Side-chain edits at the interface of an antibody Fv with bacterial methionine--tRNA ligase

The site on bacterial methionine--tRNA ligase posed a problem of mixed chemistry: an acidic loop, several lysines and a patch of hydrophobic side chains all had to be accommodated by one antibody Fv. Burying a charged or polar group costs it its water, and a partner must repay that cost. All structures and binding effects described here were predicted by computation, and none was measured.

Target sequence: MISMIRELIEKNYIQCQNFDKLDMRVGQIIEAEKVEKSNKLLKIQVDLGFEKKQIVSCIAKSVRPQKLIGKKVIVVANLKPAKLMGIESQGMILACGEQDDDLEIPFIKDKEIGSIVS

Starting Fv: VH: EVQLVESGGGLVKPGGSLRLSCAASGFTFSGKSMNWVRQAPGKGLEWVGRIKHEKKGFPTDYAAPVKGRFTISRDDSKNTLYLQMNSLKSEDTAVYYCTTYRLIGYFIFKPFYWGQGTLVTVSS VL: QSVLTQPPSVSGAPGQRVTISCTGSSSNIGEDNQVYWYQQLPGTAPKLIIYGNDELPSGVPDRFSASKSGPSASLAITGLQAEDEADYYCQSEDIDDDDRMVFGTGTKVTVL

Backbone model:
């Protein structure tokens, strides 16, 4: 039996089919504001073309909301809705970083809203 | 795996100095704010200070009892956090821990990780 | 420096439920703060048992639970066992003080 298959399992690898469960799309931010009485949360309205979504994100310490408006971002569109400080979040905007005051958001330059991300 | 290992504790006389180290591994040390926390024998946990990361210019902040006497620094090339303790007093006797968190759950949660601590004893 | 208030001690018989309160202010236990709980056995480092107000790290038994309401948080231990005898600390971060760590006064849990 091939030892490479066992090595993959030991490194917590996933199958490509598991990645296909994510519905990731290009979205354009149409509104962004700090959540009232929060220094950590932004409430964001994102246009996916085929629908609009409200997203609550823990990026306020890293990103000023005015800098997000009009930007195209990567959205995980099929997350189960959840509430953060009583506000419904219907997806997630991808970001990266190790510290909550130093997160970076990857932006999409020239793709249409609603485009598949893979 | 996140690991934090403190070292450099020992016995020192009042008025003396000591430098503690915290060796870090299993995460991107250079991007993280780092804390020092202490615990005197039979007492509770007490925040000592924090140093933020390079993108913020390494700002430091200290608890009032140690301000002006303790200095936090870091060497990101060595993944090492330092605590320089000067003008030591008997009330500085404690186990000293370094701690930081990692972001999980899409940056919502911040579980803290701790080292095992290093004992500093300030005694005549 | 701010501190969170805990009872000095609580006790219970094996199998019983005990709770530990943790009281702060709106700047350190409020809607924009997370509460943490630590278990500390003698001579050891604090062990994280609750983060994010009510989340359990992998390997922590589900007989530990926690909640937050207003300026207060609570840790509950059900099915109390002898190995639960330890010191327990709550912790938060103060949003008015640049998210500085703030610790509770500590509670000794005694198993009768």
């Amino acid at each position: 039996m091939i030892s490479m298959i066992r090595e993959l399992i030991e490194k917590n690898y996933i199958q490509c089919q598991n990645f296909d469960k994510l519905d990731m799309r290009v979205g354009q931010i149409i509104e962004a504001e700090k959540v009232e009485k929060s220094n950590k949360l932004l409430k964001i309205q994102v246009d996916l073309g085929f629908e609009k979504k409200q997203i609550v994100s823990c990026i306020a310490k890293s990103v000023r909301p005015q800098k997000l408006i009009g930007k195209k971002v990567i959205v995980v569109a099929n997350l189960k809705p959840a509430k953060l400080m009583g506000i419904e979040s219907q997806g997630m905007i991808l970001a990266c970083g190790e510290q909550d005051d130093d997160l970076e958001i990857p932006f999409i330059k020239d793709k249409e809203i609603g485009s598949i991300v893979s | 795996e996140v690991q934090l290992v403190e070292s450099g504790g020992g016995l020192v006389k009042p008025g003396g100095s000591l430098r503690l180290s915290c060796a870090a591994s299993g995460f991107t040390f250079s991007g993280k704010s780092m804390n020092w926390v202490r615990q005197a024998p039979g007492k509770g946990l007490e925040w000592v200070g924090r140093i933020k990361h390079e993108k913020k210019g390494f700002p430091t902040d200290y608890a009032a009892p140690v301000k002006g006497r303790f200095t936090i620094s870091r060497d990101d090339s060595k993944n090492t956090l330092y605590l320089q303790m000067n003008s030591l007093k008997s009330e500085d006797t404690a186990v000293y821990y370094c701690t930081t968190y990692r972001l999980i759950g899409y940056f919502i949660f911040k579980p803290f990780y701790w080292g095992q601590g290093t004992l500093v004893t300030v005694s005549s | 420096q701010s501190v969170l208030t805990q009872p000095p001690s609580v006790s219970g018989a094996p199998g019983q439920r005990v709770t530990i309160s943790c009281t702060g202010s709106s700047s350190n236990i409020g809607e924009d703060n997370q509460v943490y709980w630590y278990q500390q056995l003698p001579g050891t480092a604090p062990k994280l048992i609750i983060y994010g107000n009510d989340e359990l790290p992998s390997g922590v038994p589900d007989r530990f639970s926690a909640s937050k309401s207003g300026p207060s948080a609570s840790l509950a231990i059900t099915g109390l066992q002898a190995e639960d005898e330890a010191d327990y600390y709550c912790q938060s971060e103060d949003i008015d003080d640049d998210d500085r760590m703030v610790f509770g006064t500590g509670t000794k849990v005694t198993v009768l």

Residues are numbered sequentially along each chain, without an antibody numbering scheme. Binder residues carry the label VH or VL, and unlabelled residues belong to the target. Each design was built on and compared with the current lead, initially the starting Fv.

1. With VH R102S + VH I108L, the modelled interface deteriorated. VH R102 had formed a salt bridge with target E98, whereas the short, neutral serine found no steady partner. Leucine at VH 108 packed against C58 and L84 as isoleucine had. The lost charge pair was the more evident cost, although VH K32 picked up a salt bridge to E98. The starting Fv remained the current lead.

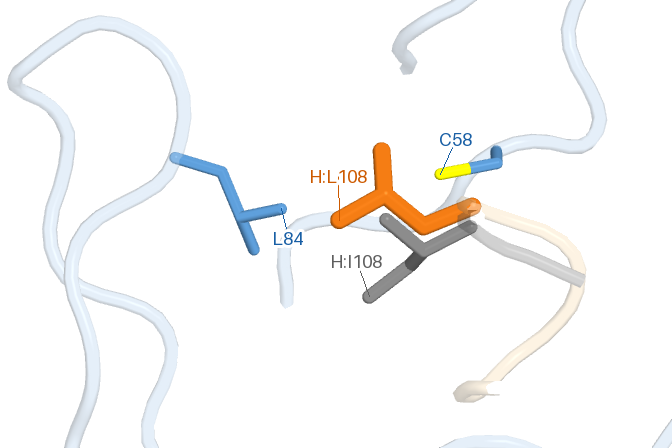
VH I108L beside target C58 and L84, with the old side chain gray, the new one orange and target residues blue. The close-ups each come from a single predicted structure, whose polar contacts are dashed; the text goes by what most predictions agree on, which may be fewer bonds.

2. VH T28R + VH Y101L also made the modelled interface deteriorate, and neither edit was kept. Arginine added a salt bridge to the packing that VH T28 had made with E98. VH Y101, however, had lain against Q99 and hydrogen-bonded to Q99 and D100, while leucine, with no polar group on its side chain, only grazed Q99. That loss may have outweighed the new charge pair.

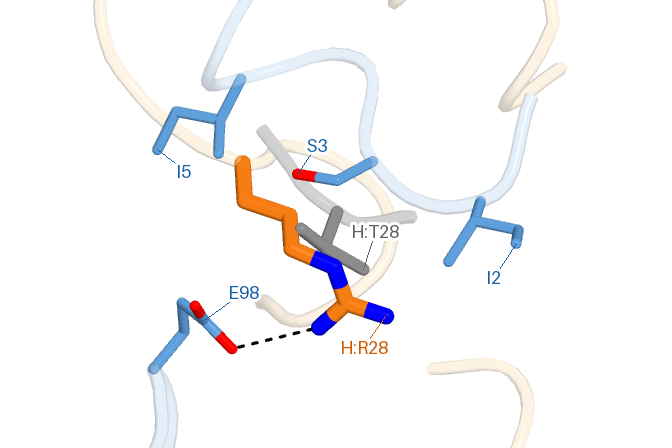
VH T28R with target E98 and nearby I2, S3 and I5.

3. VH T28I + VH Y106R improved the modelled interface and became the current lead. Isoleucine in CDR-H1 rested against E98 as threonine had, and arginine in CDR-H3 took over the tyrosine's packing on M92, which its long aliphatic stem permits. With the partners unchanged, the contacts did not explain the gain or show which edit supplied it.

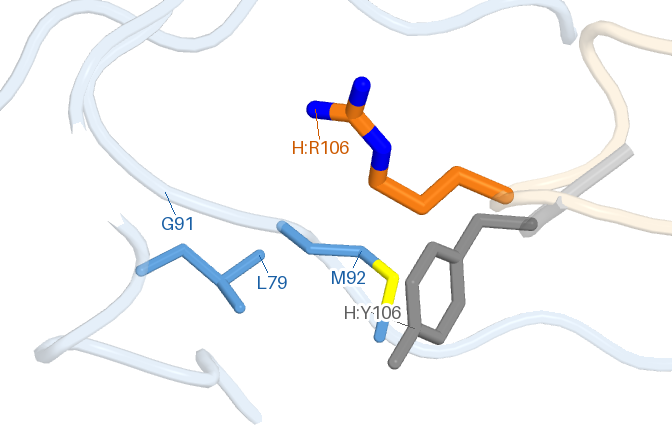
VH Y106R with target L79, G91 and M92.

4. For VH I28W + VL I95T, the modelled interface deteriorated. Tryptophan still packed on E98, so its larger ring brought no new partner, and threonine in CDR-L3 was as marginal to K40 as isoleucine had been. No clear cause appeared in the contacts, and design 3 stayed the current lead.

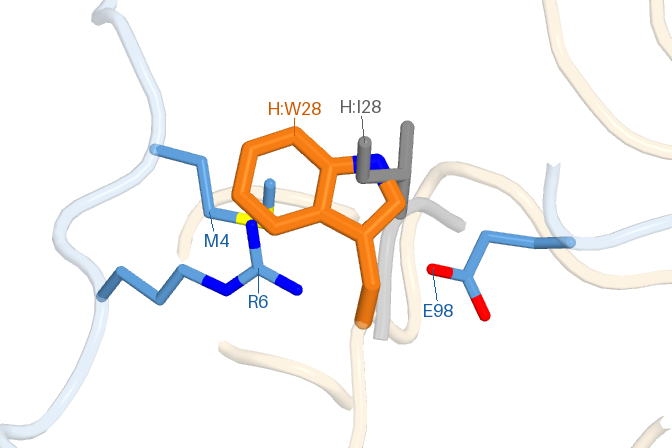
VH I28W with target M4, R6 and E98.

5. The pair VH L103Y + VL I95P was followed by a deterioration of the modelled interface and was discarded. Tyrosine kept the leucine's packing along E98, Q99 and D100 and added hydrogen bonds to D100, including its backbone. Proline only brushed N39. Meanwhile, VH Y101 lost its packing on Q99 and its bond to D100, and K40 exchanged VL D99 for VL E93 and VL D98. The new bonds seemed to replace existing ones more than add to them.

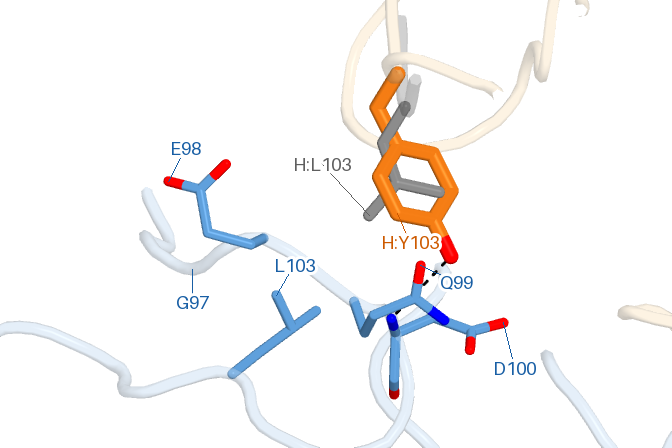
VH L103Y against target G97, E98, Q99, D100 and L103.

6. With VH I108R + VL Q34E, the modelled interface improved. Arginine gave up the isoleucine's packing on C58 and L84 and hydrogen-bonded to S57 and the backbone of I93. VL Q34 had lacked a steady contact, but glutamate formed a salt bridge with K40. The pose shifted: VH R106 left M92 to pack on L79 and A82 and bond to the K80 backbone, and VH F107 moved from A95 and C96 to the patch around A82 and L84. Either edit could have driven the gain, and both entered the current lead.

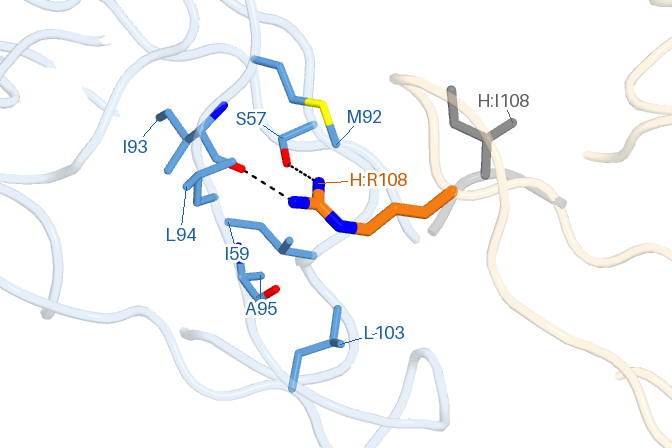
VH I108R with target S57, I93 and neighbours including I59, M92 and A95.

7. VH Y101K + VH R106Y caused the modelled interface to deteriorate sharply. Lysine made no steady contact despite the nearby acidic loop, forfeiting the tyrosine's bonds to Q99 and D100. VH R106 had bonded to the backbone of K80, S89 and G91, whereas tyrosine returned to M92 in a shifted pose. Arginine can donate hydrogen bonds to several carbonyls at once, which a single hydroxyl probably could not replace. Design 6 remained the current lead.

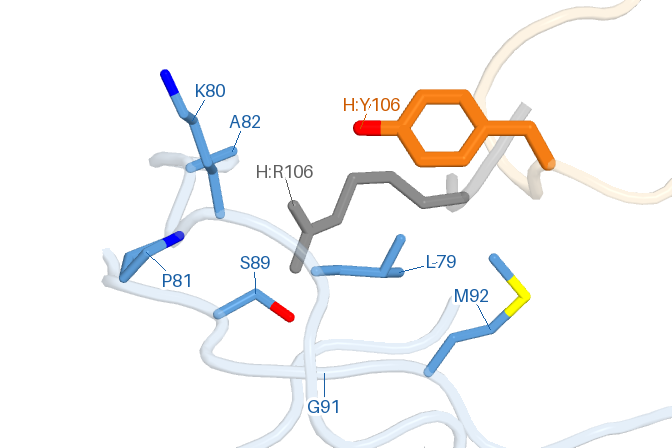
VH R106Y with target L79, K80, A82, S89, G91 and M92.

8. After VH F107M + VL I95F, the modelled interface deteriorated markedly, leaving the current lead unchanged. VH F107 had packed against V56, A82, K83, L84 and S89, of which methionine retained only L84. The flexible side chain apparently could not fill the space as the flat ring had, and VH R106 also lost its hold on L79 and K80. Phenylalanine at VL 95 gained packing on N39, evidently too little to compensate.

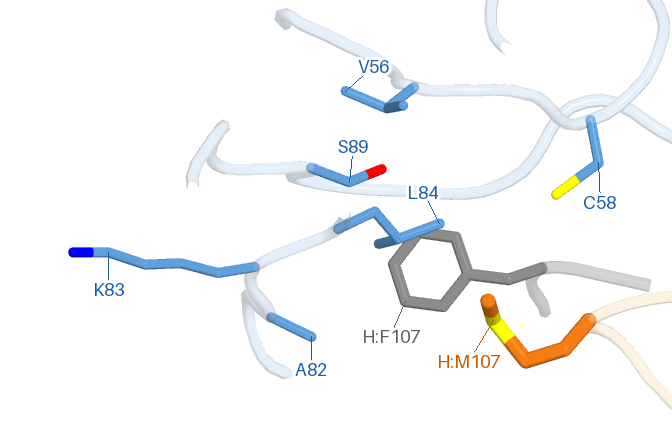
VH F107M among target V56, C58, A82, K83, L84 and S89.

9. VH F107R + VL D99I produced a large deterioration of the modelled interface, and the pair was dropped. Arginine made no steady contact in place of the ring, as might be expected of a charge offered to a largely nonpolar patch. Isoleucine could not maintain the salt bridge from VL D99 to K61. The pose shifted, and new salt bridges from VH K32 to E98 and VH K52 to D101 did not offset the losses.

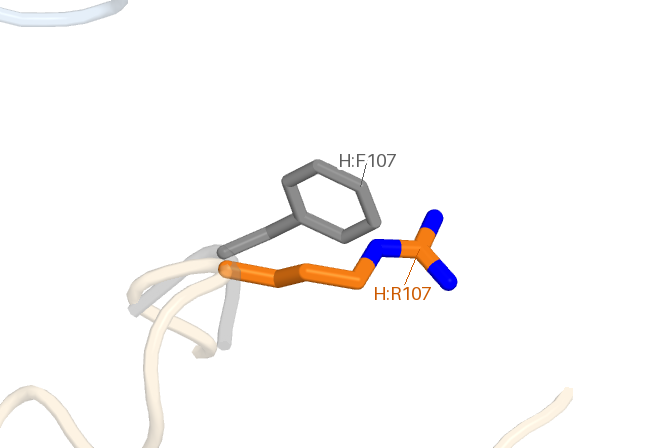
VH F107R, with the old binder laid onto the new pose and no target residue near enough to be drawn.

10. With VH K55H + VH L103H, the modelled interface deteriorated substantially, so design 6 was retained. Histidine at VH 55 added a hydrogen bond to D102. Histidine at VH 103 bonded to the D100 backbone but no longer packed on E98. The pose moved, breaking the bonds from VH Y101 to D100 and VH R106 to K80. As in design 5, a polar ring at VH 103 may have competed with VH Y101 for D100.

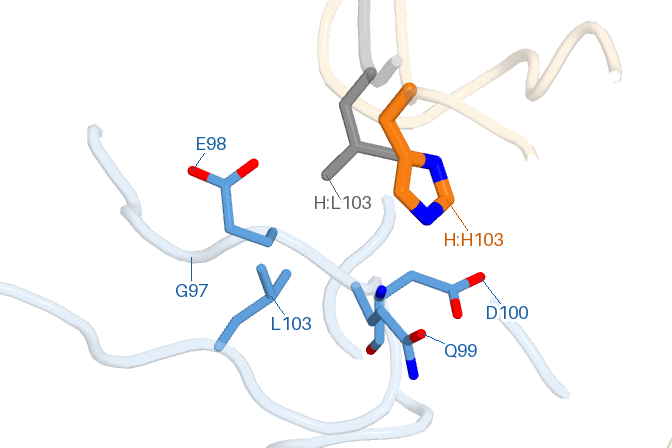
VH L103H against target G97, E98, Q99, D100 and L103.

11. For VH I28L + VL D32L, the modelled interface again deteriorated sharply, and neither edit was adopted. Leucine at VH 28 preserved the packing on E98. In CDR-L1, VL D32 had hydrogen-bonded to S38 and the N39 backbone and lain against K40, while leucine merely packed on K37 and S38. Removing a hydrogen-bond acceptor from this polar, lysine-rich loop was the likelier cause.

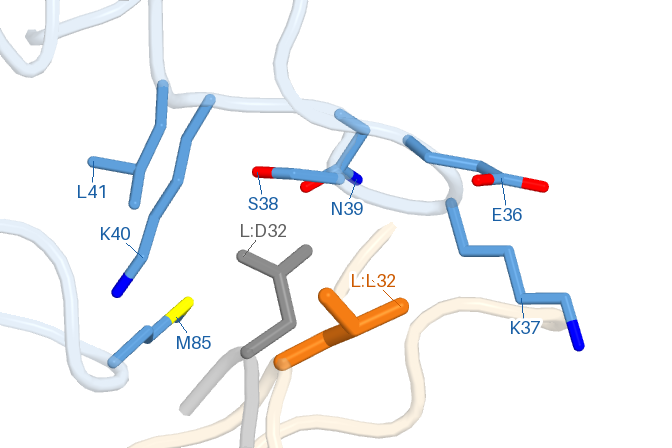
VL D32L beside target K37, S38, N39, K40 and M85.

12. VL D32S + VL E34W led the modelled interface to deteriorate, and the current lead stood. Serine lost the aspartate's bonds to S38 and N39 and touched M85 instead. Tryptophan packed on K40 and L84 at the expense of the salt bridge to K40. VH R108 also lost its bond to S57. Added nonpolar contact appeared a poor substitute for two carboxylates facing this basic loop.

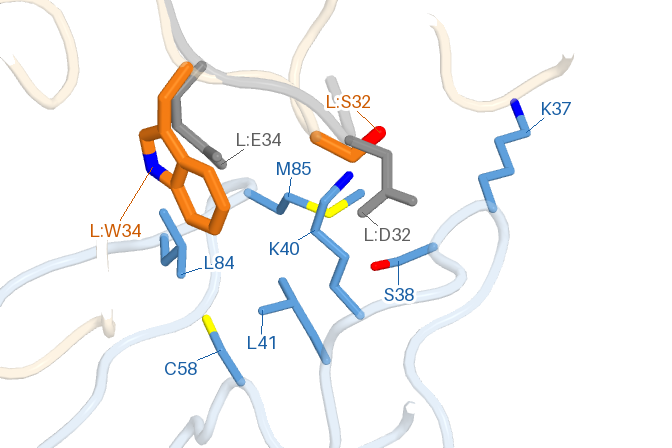
VL D32S + VL E34W with target S38, K40, L84 and M85.

13. With VH I28N + VH Y101S, the deterioration of the modelled interface was large, and both edits were set aside. Asparagine lost steady contact with E98. Serine kept a hydroxyl at VH 101 but hardly reached Q99, suggesting that the tyrosine's length and ring mattered too. In the shifted pose, VH L103 also came away from Q99 and D100.

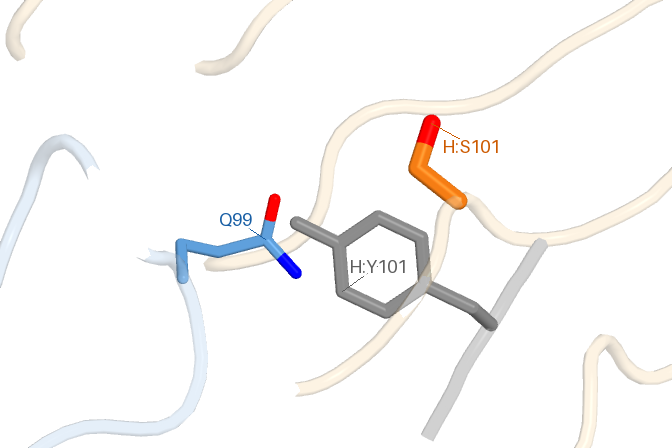
VH Y101S near target Q99, with the old binder laid onto the new pose.

14. VH K32V + VL D99S left the modelled interface about the same and did not displace the current lead. Valine packed on Q99 without the lysine's hydrogen bonds to Q99 and the E98 backbone, and serine gave up the salt bridge to K61. New bonds to Q99 from VH T100 and the VH Y101 backbone may have compensated. Neither original side chain appeared indispensable.

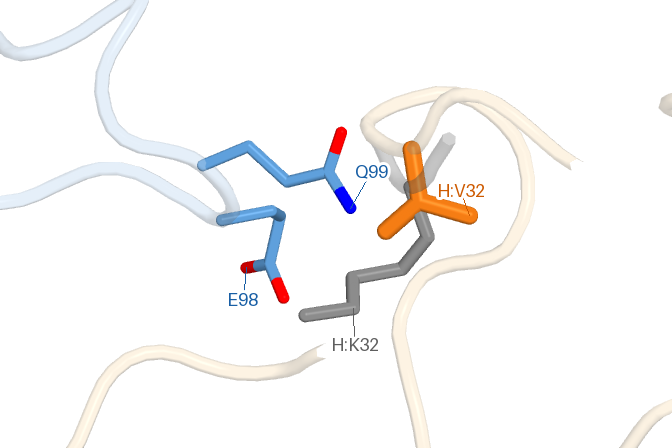
VH K32V beside target E98 and Q99.

15. After VH K56L + VH R106P, the modelled interface deteriorated steeply, and design 6 was kept. Leucine scarcely reached D101, on which the lysine had packed. Proline, which donates no hydrogen bonds, lost the arginine's links to the backbone of K80, S89 and G91 and packed on M92. As in design 7, the pose shifted and VH R108 released S57, suggesting that VH R106 helped position the rest of CDR-H3.

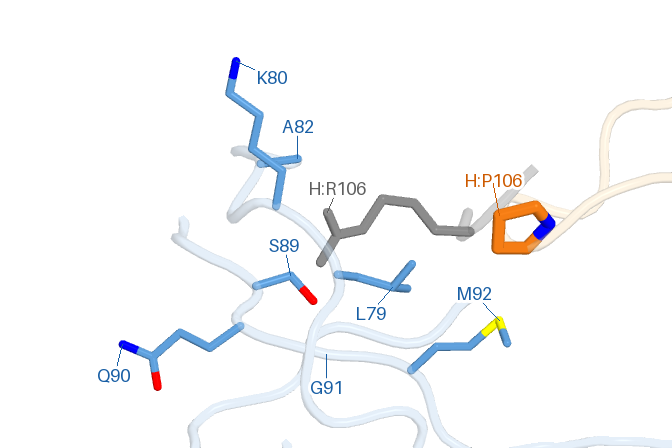
VH R106P with target L79, K80, A82, S89, G91 and M92.

16. VH H53R + VL E31D improved the modelled interface and became the current lead. VH H53 had packed on Q99 and D102 and hydrogen-bonded to D101. Arginine, longer and reliably charged, formed salt bridges with both D101 and D102, and VH K56 gained one with D101. The shorter aspartate at VL 31 largely withdrew from M85. Better charge pairing in CDR-H2 was the plausible explanation, although the edits were not tested separately.

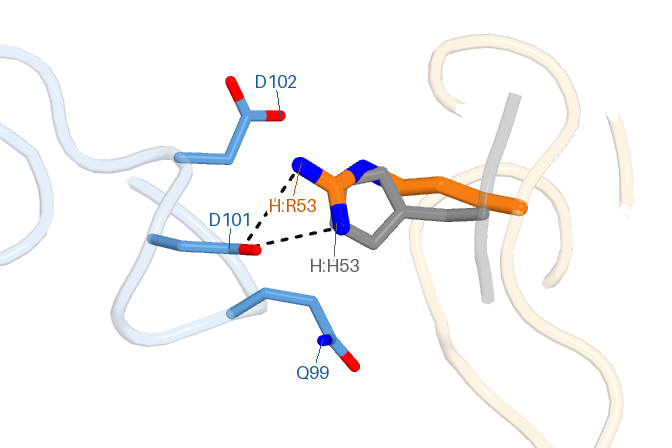
VH H53R with target Q99, D101 and D102.

17. With VH F58Y + VL D99N, the modelled interface was essentially unchanged, and the edits were not carried forward. Neither aromatic residue at VH 58 made steady contact with the target. Asparagine removed the salt bridge to K61 but also the unfavorable approach to D100, and these effects may have cancelled.

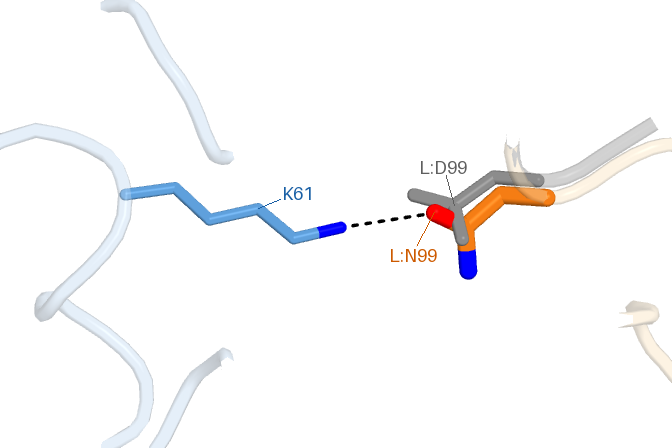
VL D99N beside target K61.

Design 16 was the best overall, with a confidently predicted interface that was greatly improved over the starting model. It carried VH T28I + VH H53R + VH Y106R + VH I108R + VL E31D + VL Q34E.

Final Fv: VH: EVQLVESGGGLVKPGGSLRLSCAASGFIFSGKSMNWVRQAPGKGLEWVGRIKREKKGFPTDYAAPVKGRFTISRDDSKNTLYLQMNSLKSEDTAVYYCTTYRLIGRFRFKPFYWGQGTLVTVSS VL: QSVLTQPPSVSGAPGQRVTISCTGSSSNIGDDNEVYWYQQLPGTAPKLIIYGNDELPSGVPDRFSASKSGPSASLAITGLQAEDEADYYCQSEDIDDDDRMVFGTGTKVTVL

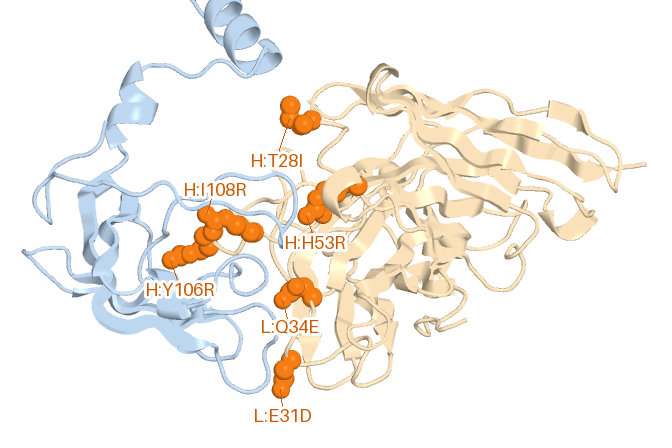
The final complex, with the target pale blue, the binder pale orange and side chains that differ from the start shown as orange spheres.

Since all edits came in pairs, the preferences of single positions remain inferences. At the acidic loop from E98 to D102, the predictions favored positive side chains at VH 53, 55, 56 and 110, together with VH Y101 for hydrogen bonding and VH L103 for packing. In CDR-H3, they favored the aromatic ring of VH F107 on the patch around V56, A82 and L84, flanked by VH R106 and VH R108 bonding to the target backbone and S57. At the loop from S38 to K40, they favored carboxylates at VL 32 and 34. Isoleucine was retained at VH 28 without a clear structural reason, while VH 32, VH 58 and VL 99 tolerated some change.

The predictions argued against replacing VH Y101, VH R106 or VH F107, placing a polar ring at VH 103, or removing the CDR-L1 carboxylates that faced S38 and K40. A new salt bridge or hydrogen bond was not enough in itself, and the favored designs added polar contacts while keeping both the aromatic packing and the hold on Q99 and D100.